# A minibinder at the surface of a TfoX/Sxy family protein

The target was a TfoX/Sxy family protein from Bacteroidota.

Target sequence: MPFNEETAHRIRTLTKSLEDNFSEKKMFGGLSFMYKGKMAIGVVGDKLAVRILREKYEEHLKRAFVSPMTFTGKSMKEFLYVESKAFQSESELSYWIDLGIEHAEFKLNS

Starting binder: EEEEEEEEERRRRRLFQRLLRRLFRVIKEELGGADDDDVQEDVVDIVEGLMGGRSIDAILAAVFDDRTFRRLRRKVANILELMRRLIRQ

All structures and binding effects described here were predicted by computation, and none was measured.

## The rim at target Gly37 and Thr72

The first trial made R21E/G52N. Binder Arg21 had grazed target Phe71 and Thr72, while Gly52 had no lasting contact. Predicted binding after these mutations was stronger, and the pair was carried forward as the running best. Glu21 packed against target Thr72, and Asn52 hydrogen-bonded to the backbone of target Gly37. The amide plausibly supplied an anchor that glycine could not, although either mutation may have contributed.

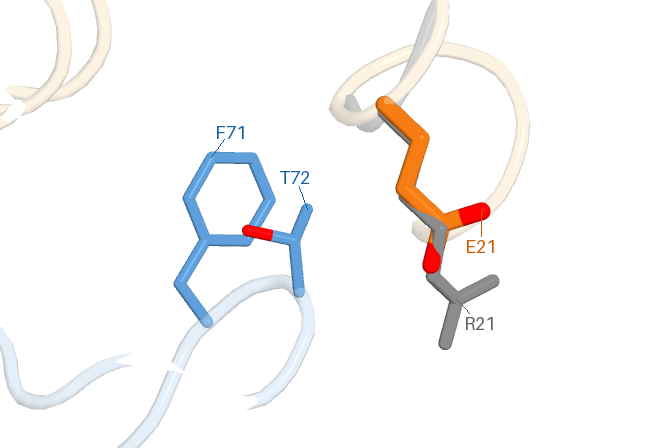
R21E beside target Phe71 and Thr72, with the old side chain gray, the new one orange and target residues blue. Each close-up shows one of several predicted models, with close polar atoms joined by dashes; the description keeps to bonds found in a majority of the models.

## The face of binder helix 2

The second trial made R12M/E41P/E48L/N52S. Binder Arg12 had rested on target Phe28, and Asn52 had bonded to Gly37. Glu41 had formed salt bridges with target Arg54 and Lys107, and Glu48 with Lys38 and Arg51. With these mutations included, the binder was predicted to fall far short of the running best. No reliable pose emerged. Likely causes were the loss of acids facing basic residues and a proline disrupting helix 2.

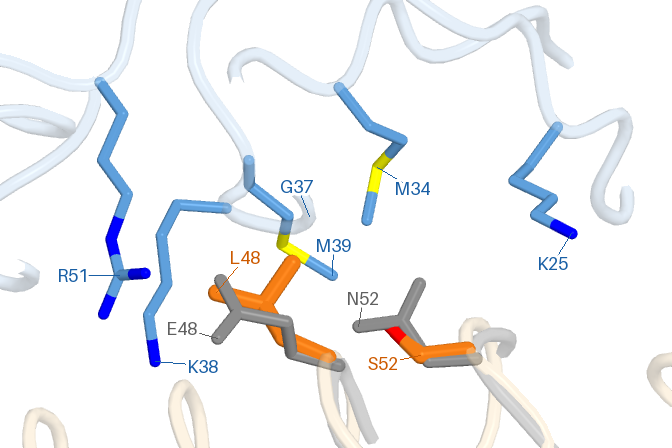
E48L/N52S laid onto the earlier pose, near target Gly37, Lys38, Met39 and Arg51.

The third trial made Q17S/Q40M/D45T/V47A. Binder Gln17 had lacked a steady partner, Gln40 had packed on target Phe71 and Met76, Asp45 had paired with Arg51 and Lys107, and Val47 had touched Met27 and Met39. Due to these mutations, the modelled interaction was severely undermined. Met40 kept the glutamine's partners and Ser17 brushed target Phe71, but Thr45 and Ala47 lost contact. The missing charge and reduced packing probably both mattered.

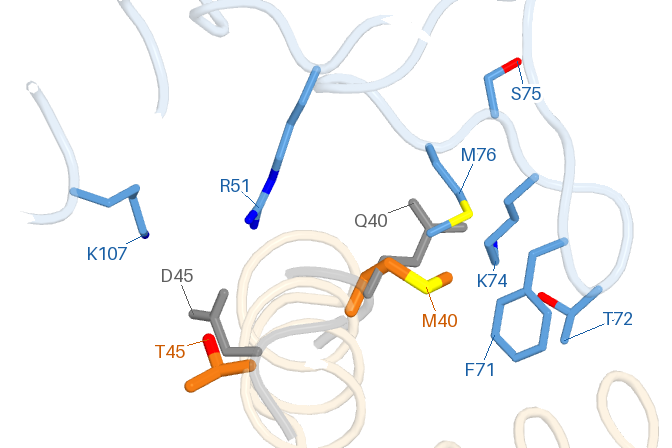
Q40M/D45T with target Arg51, Phe71, Met76 and Lys107.

The fourth trial made E21Q/D37A/V47A/M51R. Binder Glu21 had touched target Thr72, and Asp37 had engaged Arg54 and Lys77. Val47 and Met51 had shared target Met27 and Met39, with Met51 also reaching Lys25. Computed binding afterward was much weaker. The binder adopted a different pose, with Gln21 still on target Thr72, Ala37 on Phe79, and Ala47 and Arg51 disengaged. Arginine was probably ill suited to a methionine patch bordered by lysine.

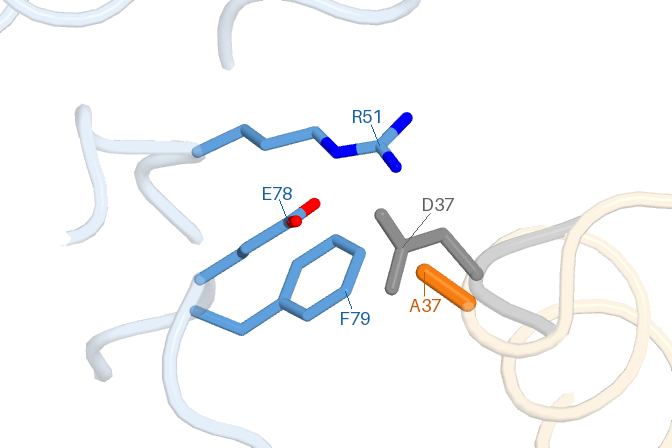
D37A near target Arg51, Glu78 and Phe79, with the old binder laid onto the new pose.

The fifth trial made R12L/R13L/Q40P/I46V. Binder Arg12 and Arg13 had lain against target Phe28, Gln40 had contacted Phe71 and Met76, and Ile46 had no stable partner. Carrying these mutations, the binder was expected to underperform the running best by a wide margin. It could not be placed with confidence. Proline, which cannot donate a backbone hydrogen bond, was a likely culprit within helix 2.

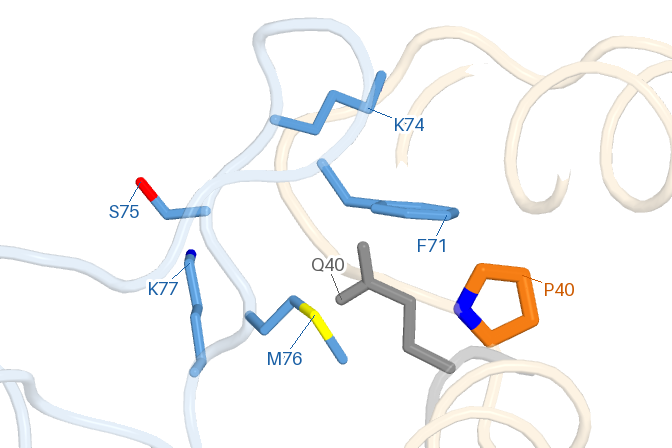
Q40P beside target Phe71 and Met76.

The sixth trial made E9Q/E48D. Binder Glu9 had packed on target Phe28. Glu48, besides its salt bridges, had packed on target Lys38 and Met39 and hydrogen-bonded to the Met39 backbone. Due to this pair, the predicted interaction was undermined. Gln9 stayed on target Phe28, and Asp48 kept Met39 and Arg51 but lost Lys38. Aspartate has the same charge as glutamate but is one methylene shorter, suggesting that reach mattered here.

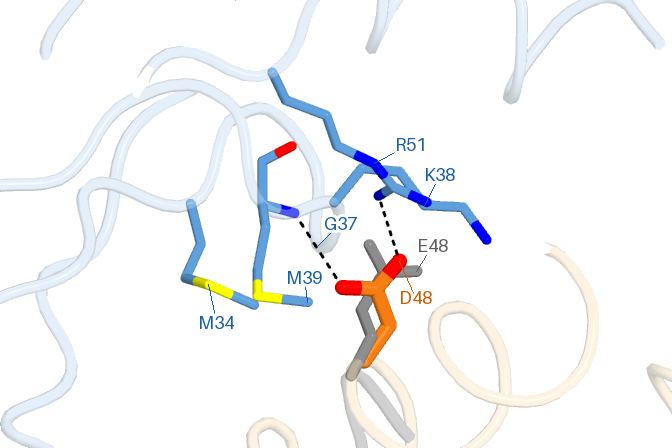
E48D with target Lys38, Met39 and Arg51.

## Target Phe28 and the methionine patch

The seventh trial made R13Y/F24V/M51E/N52S. Binder Arg13 had touched target Phe28, Phe24 had met Phe71, Met51 had lain across Lys25, Met27 and Met39, and Asn52 had bonded to Gly37. Predicted binding after these mutations was far weaker. No dependable pose was found. Placing a carboxylate against methionines and removing an aromatic ring could each have been costly.

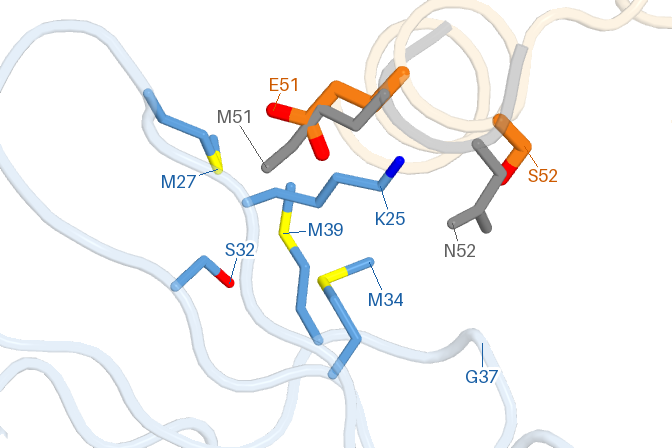
M51E/N52S near target Lys25, Met27, Gly37 and Met39.

The eighth trial made R13L/N78S. Binder Arg13 had packed on target Phe28, whereas Asn78 had no regular contact. With both included, the binder was predicted to track the running best closely, and the pair was not retained. Leu13 also packed on target Phe28, and Ser78 remained unengaged. The ring apparently needed only an aliphatic surface from position 13, which either side chain could offer.

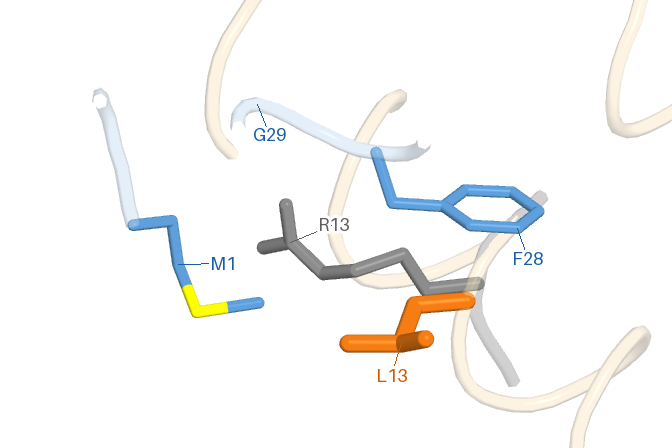
R13L beside target Met1, Phe28 and Gly29.

## The basic surface around target Arg51

The ninth trial made D38Q/N52Y. Binder Asp38 had formed a salt bridge with target Arg54, and Asn52 had bonded to the Gly37 backbone. Due to these mutations, the computed interaction was weakened. Tyr52 hydrogen-bonded to target Ser23 and packed on Lys25, Met34 and Gly37. However, Gln38 disengaged, and binder Asp45 lost its bridge to target Arg51. The added packing apparently did not repay the lost polar interactions.

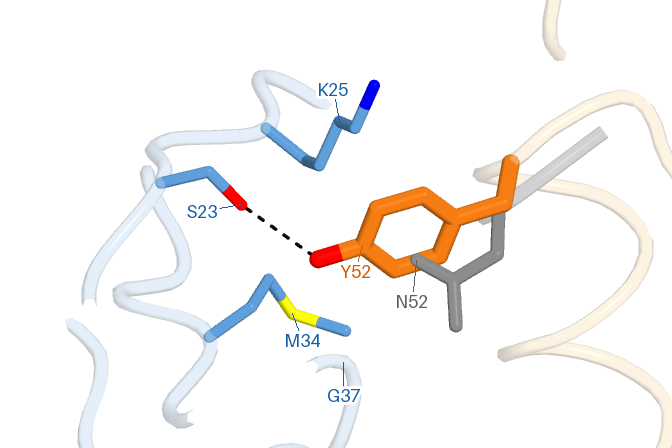
N52Y with target Ser23, Lys25, Met34 and Gly37.

The tenth trial made E21D/D38E/E48R/M51F. Binder Glu21 had touched target Thr72, Asp38 had paired with Arg54, Glu48 had bridged Lys38 and Arg51, and Met51 had covered the methionine patch. Modelled binding afterward was much weaker. The prediction settled on no trustworthy pose. Reversing the charge at binder position 48 probably turned attraction into repulsion, though its effect was not isolated.

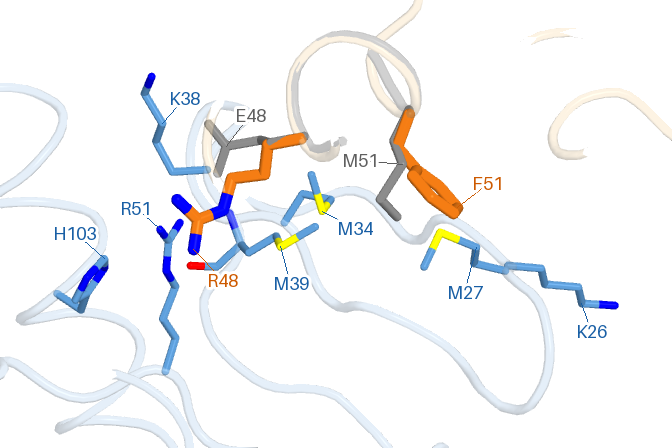
E48R/M51F laid onto the earlier pose, near target Met27, Lys38, Met39 and Arg51.

The eleventh trial made R13I/D37W/V44A/E48D. Binder Arg13 had touched target Phe28, Asp37 had paired with Lys77, Val44 had packed on Met39 and Phe79, and Glu48 had bridged Lys38 and Arg51. With this set included, the binder was expected to trail the running best badly. Ile13 packed on target Phe28 and Gly29, and Trp37 spread over Arg54, Tyr57, Lys77 and Glu78 without a salt bridge. Ala44 lost target Met39, and Asp48 again missed Lys38. New peripheral packing seemingly could not offset these losses.

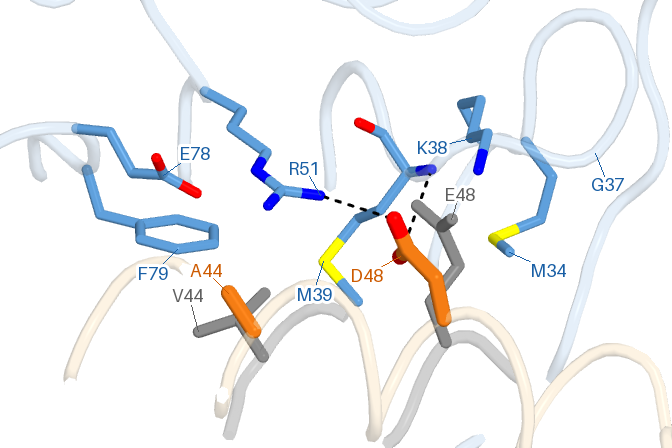
E48D/V44A with target Lys38, Met39, Arg51 and Phe79.

## Target Phe71 and the neighboring helix 2 contacts

The twelfth trial made E9N/R13L/Q17M/Q40I. Binder Glu9 and Arg13 had touched target Phe28, Gln17 had no steady contact, and Gln40 had packed on Phe71 and Met76. Due to these mutations, the predicted interaction was reinforced, and this design became the running best. Asn9, Leu13 and Ile40 kept their predecessors' partners, while Met17 newly packed on target Phe71. Elsewhere, binder Glu6 reached target Pro2. A more hydrophobic setting for target Phe71 was a plausible explanation, especially as R13L had earlier appeared neutral, but no single mutation could be credited.

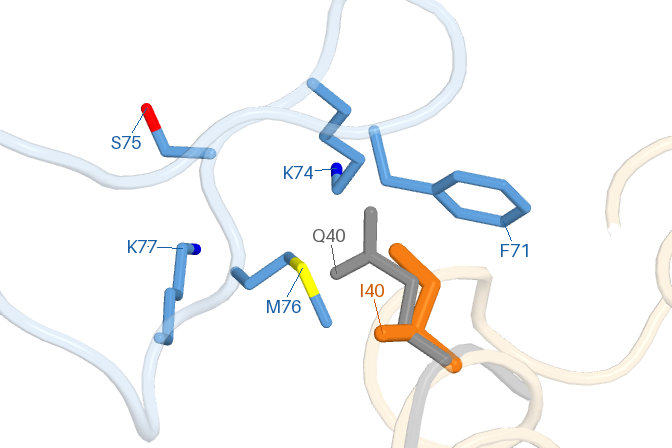
Q40I beside target Phe71 and Met76.

The thirteenth trial made M17E/E21R/E41H/V47F. Binder Met17 had packed on target Phe71, Glu21 had skimmed Phe71 and Thr72, Glu41 had bridged Arg54 and Lys107 close to Glu78, and Val47 had touched Met39. Predicted binding after these mutations was weaker. Glu17 disengaged, Arg21 packed on target Thr72, and Phe47 contacted Met27 instead of Met39. His41 hydrogen-bonded to target Glu78 and Lys107. Relieving the like-charge contact apparently did not compensate for the lost salt bridges and packing.

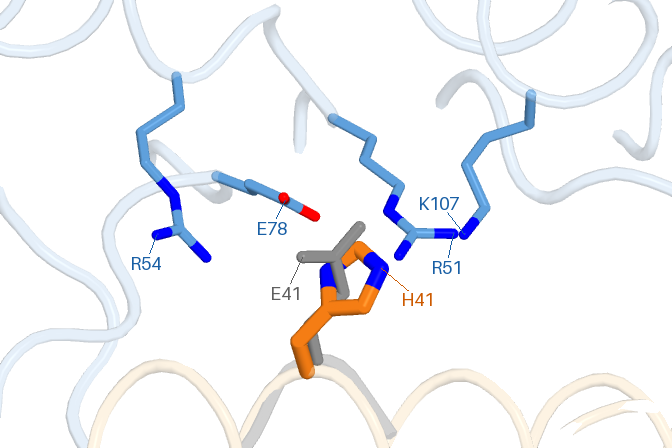
E41H with target Arg54, Glu78 and Lys107.

The fourteenth trial made V47F/E48A. Both old binder residues had packed on target Met39, and Glu48 had also bonded to its backbone and bridged Lys38 and Arg51. With the pair included, the binder was predicted to underperform the running best greatly. Phe47 again met target Met27, and Ala48 retained only packing on Met39. Losing the glutamate's polar network was the likelier cause, although the bulky ring may have contributed.

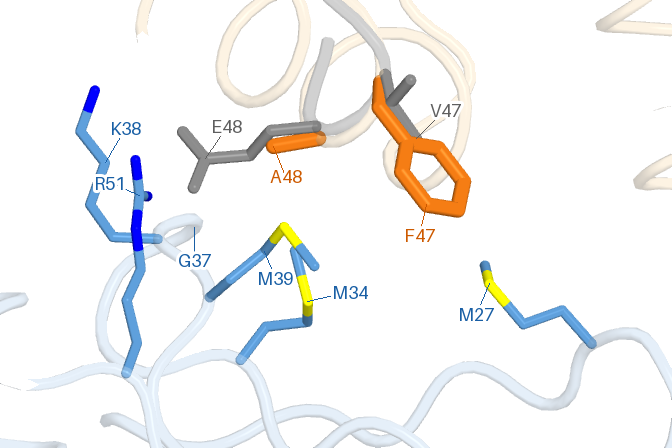
E48A/V47F with target Met27, Lys38, Met39 and Arg51.

The fifteenth trial made L13I/E41F/E48A/Q89F. Binder Leu13 had touched target Phe28, Glu41 and Glu48 had paired with the basic surface, and Gln89 had no consistent partner. Due to these mutations, the modelled interaction was deeply undermined. No convincing pose remained. As in the second trial, both glutamates were gone, this time without a proline, supporting the inference that their charges helped position the binder.

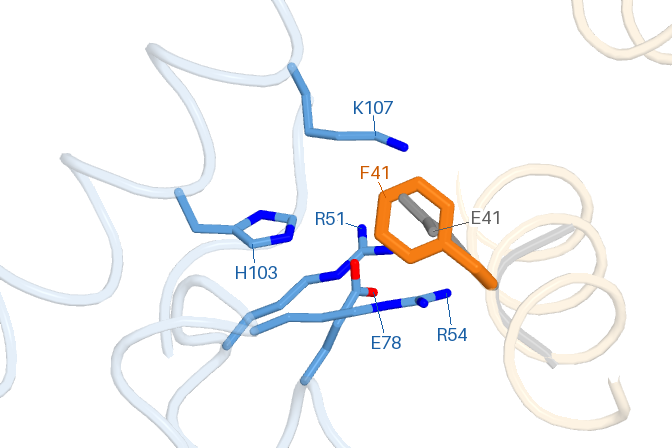
E41F laid onto the earlier pose, near target Arg54, Glu78 and Lys107.

The sixteenth trial made R12I/F16L/M17Y/V44L. Binder Arg12 and Phe16 had packed on target Phe28, Met17 on Phe71, and Val44 on Met39 and Phe79. Computed binding afterward was far weaker. Leu16 stayed on target Phe28 and Leu44 added Met76, but Ile12 disengaged, Tyr17 only grazed Phe71, and binder Ile40 lost that ring. These hydrophobic replacements probably fitted the target's aromatic residues less well.

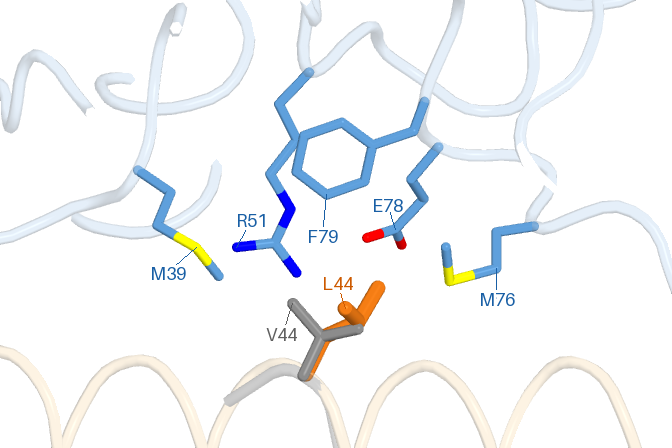
V44L with target Met39, Met76 and Phe79.

## What the target wants from a binder

The best design came from the twelfth trial and carried E9N/R13L/Q17M/R21E/Q40I/G52N. Its interface was confidently modelled, and it was predicted to outbind the starting design.

Best design: EEEEEEEENRRRLRLFMRLLERLFRVIKEELGGADDDDVIEDVVDIVEGLMNGRSIDAILAAVFDDRTFRRLRRKVANILELMRRLIRQ

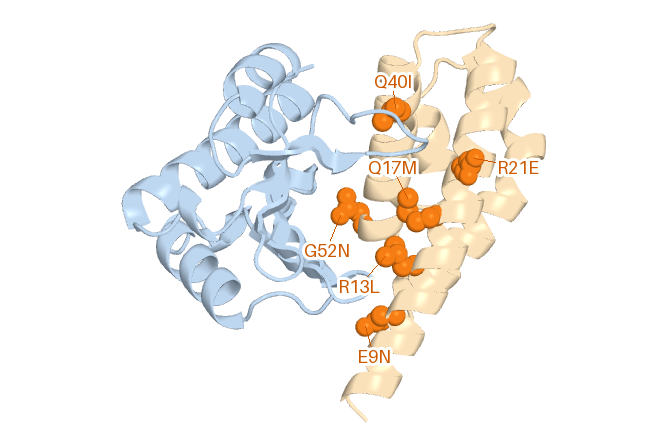
The whole complex, with the target pale blue, the binder pale orange and side chains that differ from the start as orange spheres.

The predictions favored an acidic face on binder helix 2: Asp37 for target Lys77, Asp38 for Arg54, Glu41 for Arg54 and Lys107, Asp45 for Arg51 and Lys107, and the full length of Glu48 for Lys38, Arg51 and the Met39 backbone. Binder Asn52 added a hydrogen bond to target Gly37 at the rim.

They also favored closely fitted packing alongside those charges. Binder Arg12, Leu13 and Phe16 covered target Phe28, while Met17, Leu20, Phe24 and Ile40 gathered around Phe71. Binder Val44 and Val47 offered compact side chains to target Met39, and flexible Met51 spanned Met27, Met34 and Met39.

The predictions disfavored designs that removed the helix 2 acids, shortened or reversed Glu48, put proline in that helix, charged position 51, or resized the valines. Because mutations always came in groups, these preferences remained inferences, with the case for Glu48 the most consistently supported.